Nanobody mutations at the interface with an Actinomycetes DNA-binding protein

The target was a DNA-binding protein from Actinomycetes.

Target sequence: MGSLNVGNLGEYLREQRRNAQLTLRQLADAAGVSNPYLSQIERGLRKPSAEILQQLAKALRISAETLYVQAGILDERSREEAEVRSAILSDPSITERQKQILLEIYDSFRRENGSSRTSGTKDDNNGSKPSG

Starting nanobody (VHH) binder, numbered sequentially along the chain: QVQLVESGGGLVQSGDSLRLSCTASGRTISGFNFGWYRQAPGKRRELVADISSGGTTAYADSVKGRFTISRDNTKDTVYLQMNSLKPEDTAVYYCNALHISEIGDYWGKGTQVTVSS

Modelled complex:
């Protein structure tokens, strides 16, 4: 159902904006979009481009990959790999050389354990607390 | 502080028309985006129609061509004209207002629309 899929993304963005204590104008300004355009995104009437999603994620201080999954641009498994890589690269307590070694080890284990289609532990409806 | 009061709901037959009104008090409606939502028993609340402060409108696919949202800023009122009503339009209809410079939004208490076959 194409016309209603954008509603899930819009509701997610609205909740993230409210949690961040931002007005519609503040988020629109920070993301470089107009107020009506952002309102239409949040209400599910317009699907933003990947570029706009990056700007929104940056303004909300959340993962762009999460928004890509919500928007249907990125499958959840690819997001998980990107998050692991991002966490390693952003760690200030280890050197750049150590980061590269960790990434190589991670890639090696991913190849050893199969393909990018292997979904480690997937638990979509176990009822564990998502808000954390 | 804004209060929203919906009116115009009722019991009608399939094929009939109704006009809902949402009147705001406490502030003028300039600067507000308005939406009409509906919630049928046992279902999630869904957007029906949206109108921006500048008058740009948008509609859910299920009501396109049958419903028209409009606003009259001189009366601080937003309308939903509902034509060719169907039993599946039966729901409580809620008015929602969001000022573009505020974090939260305002909700009315809702008005019941019941469409019998």
């Amino acid at each position: 159902m194409g016309s209603l899929n954008v509603g899930n993304l819009g509701e997610y963005l609205r909740e993230q904006r409210r949690n961040a204590q931002l007005t519609l104008r503040q988020l629109a300004d920070a993301a470089g979009v107009s107020n009506p355009y952002l309102s239409q995104i949040e209400r599910g009437l317009r699907k933003p481009s990947a570029e706009i999603l990056q700007q929104l994620a940056k303004a909300l201080r959340i993962s762009a990959e999460t928004l890509y999954v919500q928007a249907g641009i990125l499958d959840e498994r690819s997001r998980e790999e990107a998050e692991v890589r991002s966490a390693i690269l952003s760690d200030p307590s280890i050197t750049e050389r150590q980061k590269q070694i960790l990434l190589e080890i991670y890639d090696s284990f991913r190849r050893e354990n199969g393909s990018s289609r292997t979904s480690g532990t997937k638990d979509d409806n176990n009822g564990s607390k998502p808000s954390g | 502080q804004v209060q929203l009061v919906e009116s115009g709901g009722g019991l009608v037959q399939s094929g009939d028309s109704l006009r809902l009104s949402c009147t705001a008090s406490g502030r003028t409606i300039s600067g507000f985006n308005f939406g009409w939502y509906r919630q049928a028993p046992g279902k999630r609340r869904e957007l029906v129609a949206d109108i921006s402060s500048g008058g740009t409108t948008a509609y859910a696919d299920s009501v396109k061509g049958r419903f028209t949202i409009s606003r009259d800023n001189t009366k601080d009122t937003v309308y939903l004209q509902m034509n060719s009503l169907k039993p599946e339009d039966t729901a409580v209809y809620y008015c929602n207002a969001l000022h573009i410079s505020e974090i939260g939004d305002y909700w009315g208490k809702g008005t019941q629309v019941t469409v019998s076959s």

All structures and binding changes were computed by a model that scored predicted interfaces, and none was measured.

Trial 1 made E102S+I103V in the binder's CDR3 and scored below the starting design, which remained the running best. Binder I103 had rested against target R18, Q21, L22 and T23, with a backbone hydrogen bond to R17, while binder E102 only grazed the target. The variant could not be placed reliably, so its contacts were unknown, but the shorter valine may have covered this patch less well.

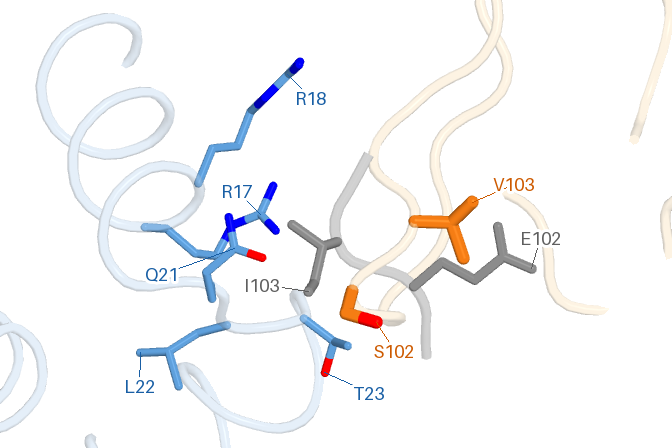
E102S+I103V overlaid on the earlier pose near target R17, R18, Q21, L22 and T23, with old side chains in gray, new ones in orange and target residues in blue. These views use one predicted model apiece and draw its polar contacts as dashes; the text follows the consensus of the predictions, so the two can differ.

Trial 2, Y59L+E102N, was a predicted loss and was dropped. Binder Y59 in CDR2 had only brushed target L45, and binder E102 lay at the fringe of target R17, T23 and L24. These faint contacts did not explain the loss, and the variant had no dependable pose.

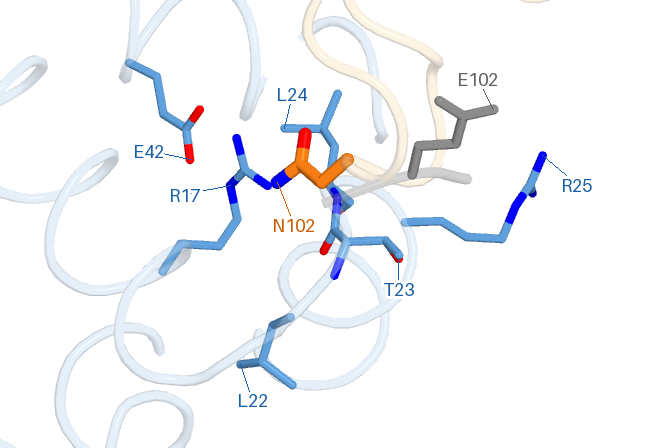
E102N overlaid on the earlier pose near target R17, L22, T23, L24, R25 and E42.

Trial 3 tested I103L alone, which was predicted to be harmful and was not kept. The model found no convincing arrangement of the complex. Leucine matches isoleucine in size but branches differently, so in this background it may have fitted less well against target R18 and Q21 to T23.

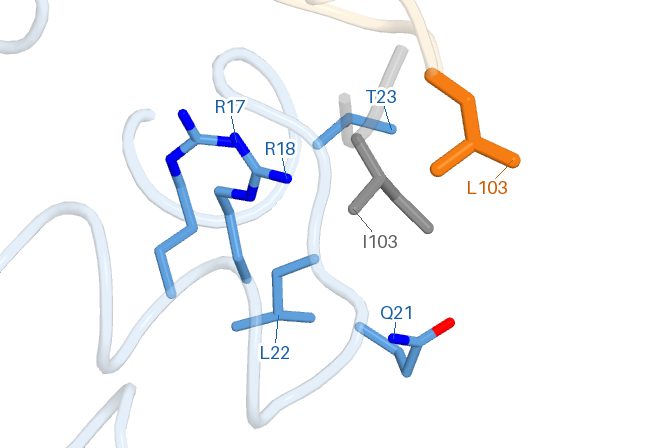
I103L overlaid on the earlier pose beside target R17, R18, Q21, L22 and T23.

In trial 4, E102R+I103S was predicted to diminish binding, and the starting design stood. The variant's placement was uncertain. Serine removed most of the nonpolar surface at binder position 103, and arginine added positive charge near an arginine-rich site, so either could have contributed.

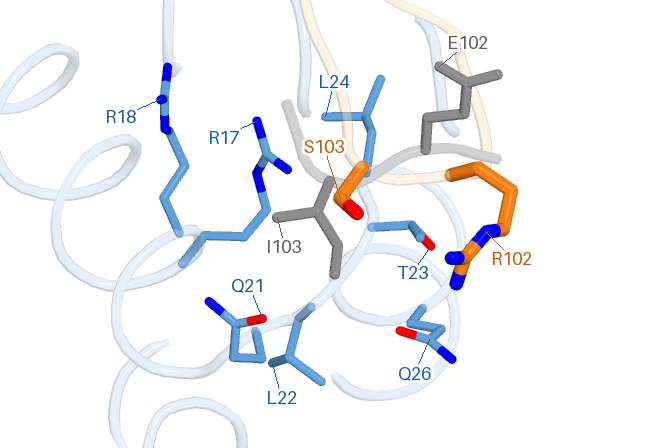
E102R+I103S overlaid on the earlier pose near target R17, R18, Q21 to L24 and Q26.

Trial 5 introduced D50F in CDR2, and the variant was predicted to bind more weakly and was set aside. Binder D50 had lain against target R43 and formed a salt bridge with it. No trustworthy pose emerged, but phenylalanine cannot make that charge pair, and in this background it apparently offered too little in return.

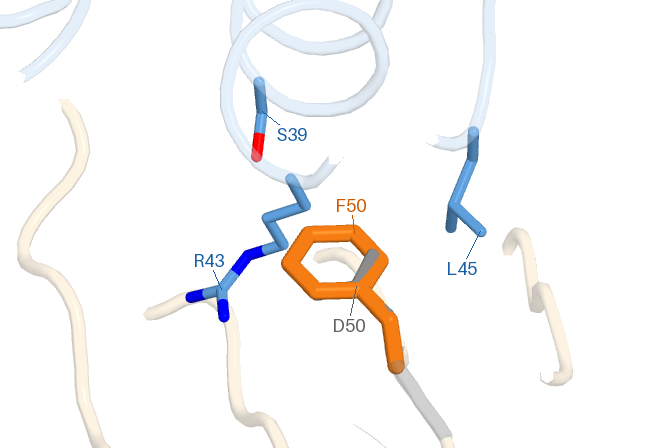
D50F overlaid on the earlier pose beside target S39, R43 and L45.

Trial 6, S53D in CDR2, was a predicted gain and became the running best. Neither serine nor aspartate touched the target consistently. Elsewhere, binder T56 came to rest on target P36, while binder A58 lost contact with target L45. Added negative charge may have suited the basic site from a distance, though no direct contact explained the gain.

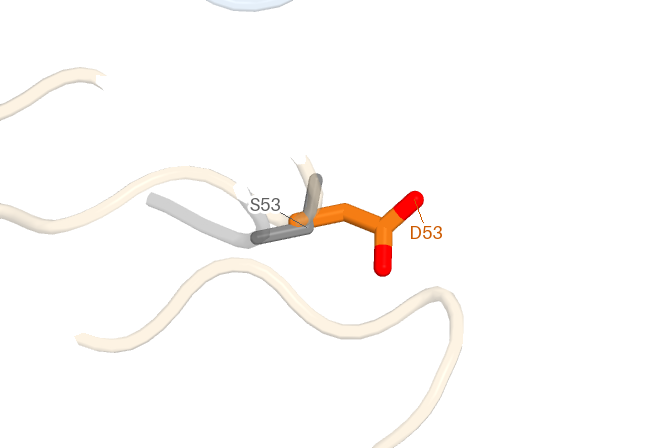
S53D, with no target residue close enough to be drawn.

Trial 7 added S101D+I103L in CDR3, which was predicted to boost binding, and both mutations were carried forward. Binder S101 had only skimmed target T23 and R25, whereas D101 lay along R25 and formed a salt bridge with it. Binder L103 contacted target Q21, L22 and T23 but lacked isoleucine's contacts with R17 and R18. Binder A58 regained target L45, and binder L98 lost target L24. Since I103L alone had been a predicted loss, the salt bridge was a plausible explanation, but the background had changed and S101D was never tested separately.

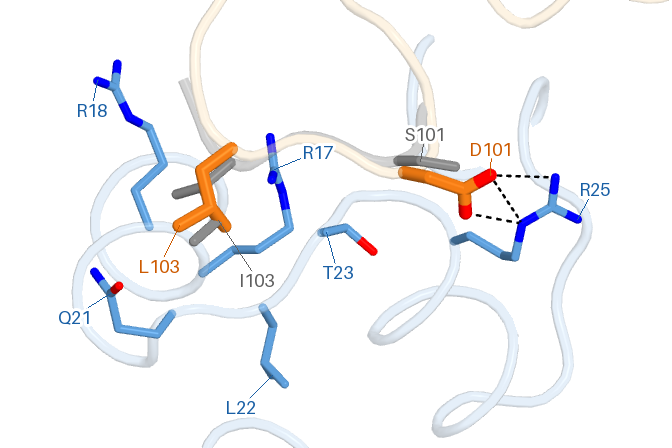
S101D+I103L with target R17, R18, Q21, L22, T23 and R25.

Trial 8, G35K+E102P, scored far below the running best and was discarded. Binder G35 in CDR1 had been in marginal contact with target R43, binder E102 was peripheral, and the variant could not be positioned with confidence. Lysine may have brought bulk and like charge too close to target R43, while proline may have distorted CDR3.

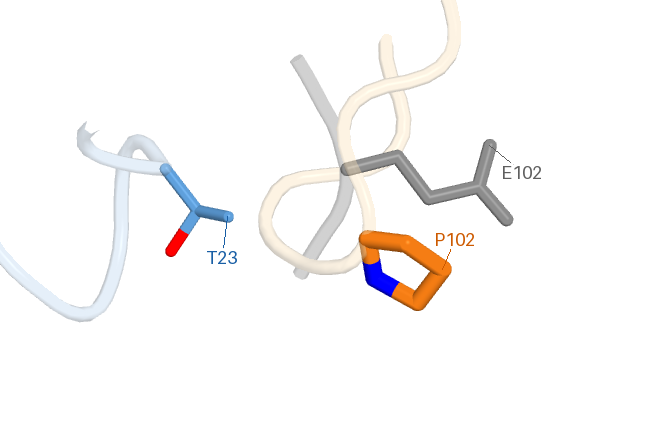
E102P overlaid on the earlier pose beside target T23.

In trial 9, F34E in CDR1 was predicted to be harmful and was not retained. Both residues made only glancing contact with target R43, so the interface offered no explanation. This position usually faces the nanobody core, where a charge could destabilize the fold.

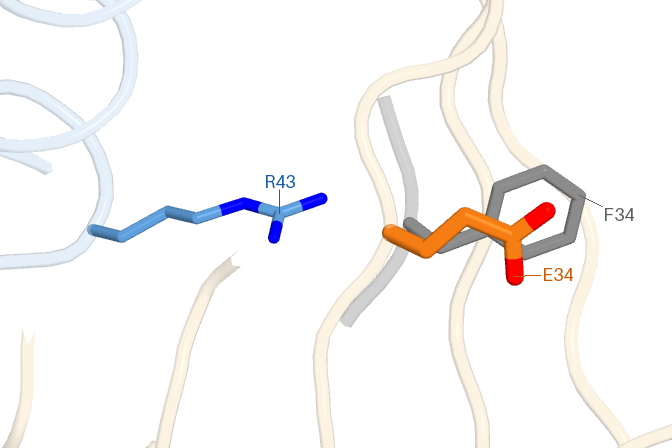
F34E beside target R43.

Trial 10 combined D50F+D105W and gave a large predicted loss, leaving the running best unchanged. Binder D50 had formed a salt bridge with target R43, and binder D105 in CDR3 had done so with target R14. The new pose was unresolved, but exchanging both acids for bulky aromatics probably left these arginines short of charge partners.

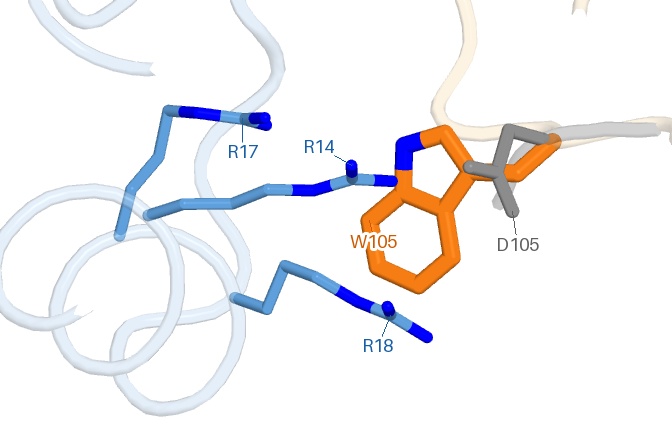
D105W overlaid on the earlier pose near target R14, R17 and R18.

Trial 11 made I100M in CDR3, which scored below the running best and was dropped. Both residues formed backbone-to-backbone hydrogen bonds with target L24 and R25. Methionine added a backbone hydrogen bond to target T23 and a contact with N35, but no longer nestled against L24. The stiffer, branched isoleucine may have suited that hydrophobic spot better.

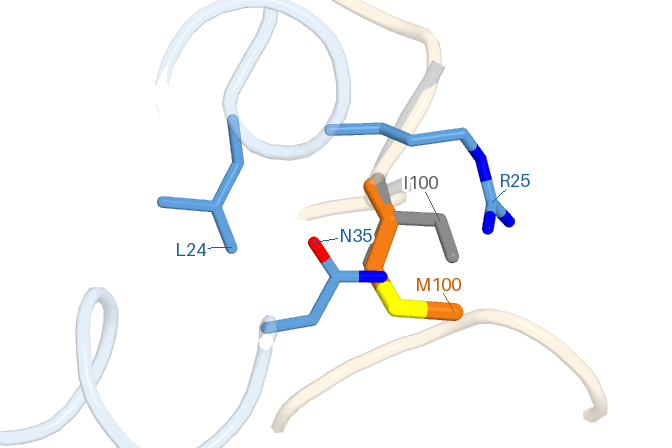
I100M with target L24, R25 and N35.

Trial 12, N33T+L98Y in CDR1 and CDR3, was predicted to diminish binding and was not adopted. Binder position 33 remained marginal. Binder L98 had only grazed target R17, whereas Y98 pressed against target L24 and R43 and hydrogen-bonded to S39. However, the binder shifted, and its S52 and T56 lost contact with target P36. Accommodating the larger ring may have cost more than its contacts returned.

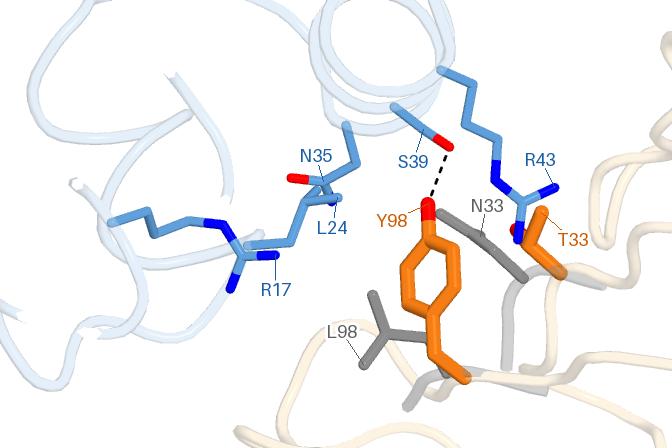
N33T+L98Y with target R17, L24, N35, S39 and R43.

In trial 13, D50F+L98E was predicted to be helpful, and the variant became the running best. Binder F50 gave up the salt bridge to target R43 but spread across S39, Q40 and R43. Binder E98 replaced leucine's faint contact with salt bridges to target R14 and R17, despite lying near the like charge of target E42. Binder N33 also gained a hydrogen bond to target N35. The earlier D50F variants had removed negative charge without replacing it, so the new acid may have made the ring affordable, although the two contributions were not separated.

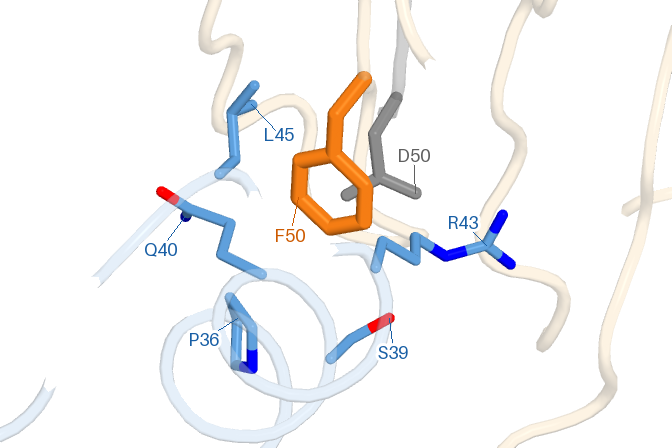
D50F with target P36, S39, Q40, R43 and L45.

Trial 14 made F50D+E98Q, and the variant was predicted to bind far more weakly and was discarded. The restored binder D50 hardly reached target R43, and neutral Q98 kept only a slight contact with target R17. Hydrogen bonds from binder N33 and Y37 to target N35 and R43, respectively, also disappeared, as did the contact of binder I100 with target N35. Removing the ring and the salt bridges together appeared to loosen the wider interface.

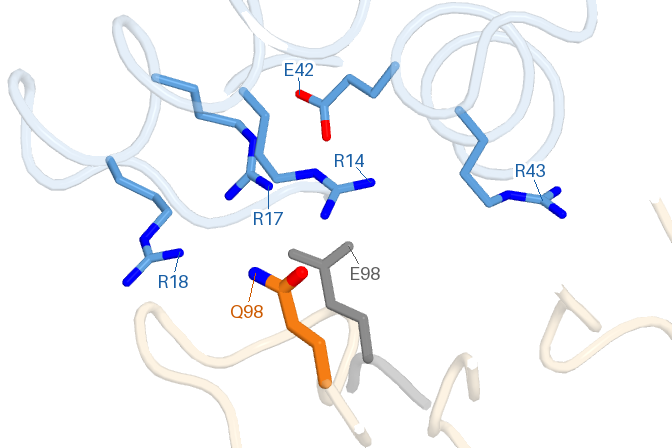
E98Q with target R14, R17, R18, E42 and R43.

Trial 15, E98Q+D105Q, brought a large predicted loss, and neither mutation was kept. The salt bridges to target R14 and R17 vanished and the binder moved, leaving its Q98 just within reach of target K58 and its Q105 hydrogen-bonded to target Q54. Binder L103 also lost target T23. Glutamine is polar but uncharged, which suggested that negative charge helped hold CDR3 at its site.

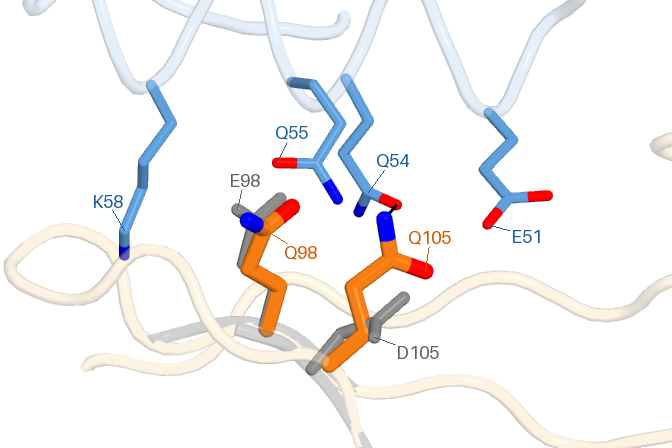
E98Q+D105Q, with the old binder overlaid on the new pose, near target E51, Q54, Q55 and K58.

The best design overall came from trial 13. It carried D50F+S53D+L98E+S101D+I103L, scored far above the starting design and had a confidently predicted interface.

Final sequence: QVQLVESGGGLVQSGDSLRLSCTASGRTISGFNFGWYRQAPGKRRELVAFISDGGTTAYADSVKGRFTISRDNTKDTVYLQMNSLKPEDTAVYYCNAEHIDELGDYWGKGTQVTVSS

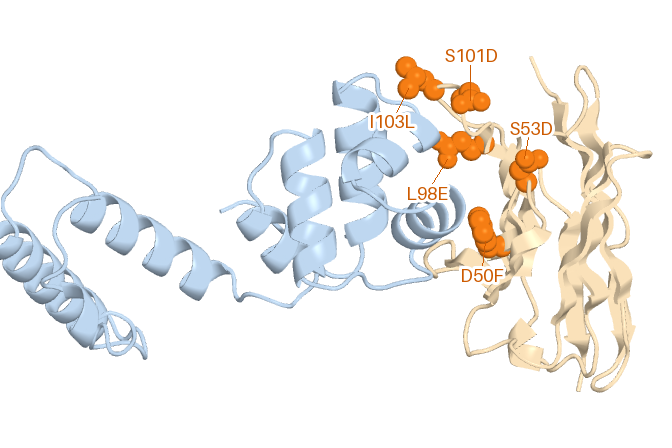
The whole final complex, with the target in pale blue, the binder in pale orange and the side chains that differ from the start as orange spheres.

Overall, the predictions favored a binder that met the target's arginines with acidic CDR3 side chains: E98 for target R14 and R17, D101 for R25, and D105 for R14. Aspartate was also favored at binder position 53, without steady contact. Aliphatic residues complemented these charges, with binder I100 against target L24, R25 and N35, and binder L103, accepted alongside D101, against target Q21 to T23. Target R43 was held by hydrogen bonds from binder Y37 and N96 and by nonpolar contact with binder L47 and F50, although that ring was favored only together with E98. The predictions argued against neutralizing binder positions 98 and 105 together, giving up an acid without compensation, or placing methionine at 100 or glutamate at 34. Paired mutations that added positive charge, replaced binder E102 or put tyrosine at 98 were also disfavored.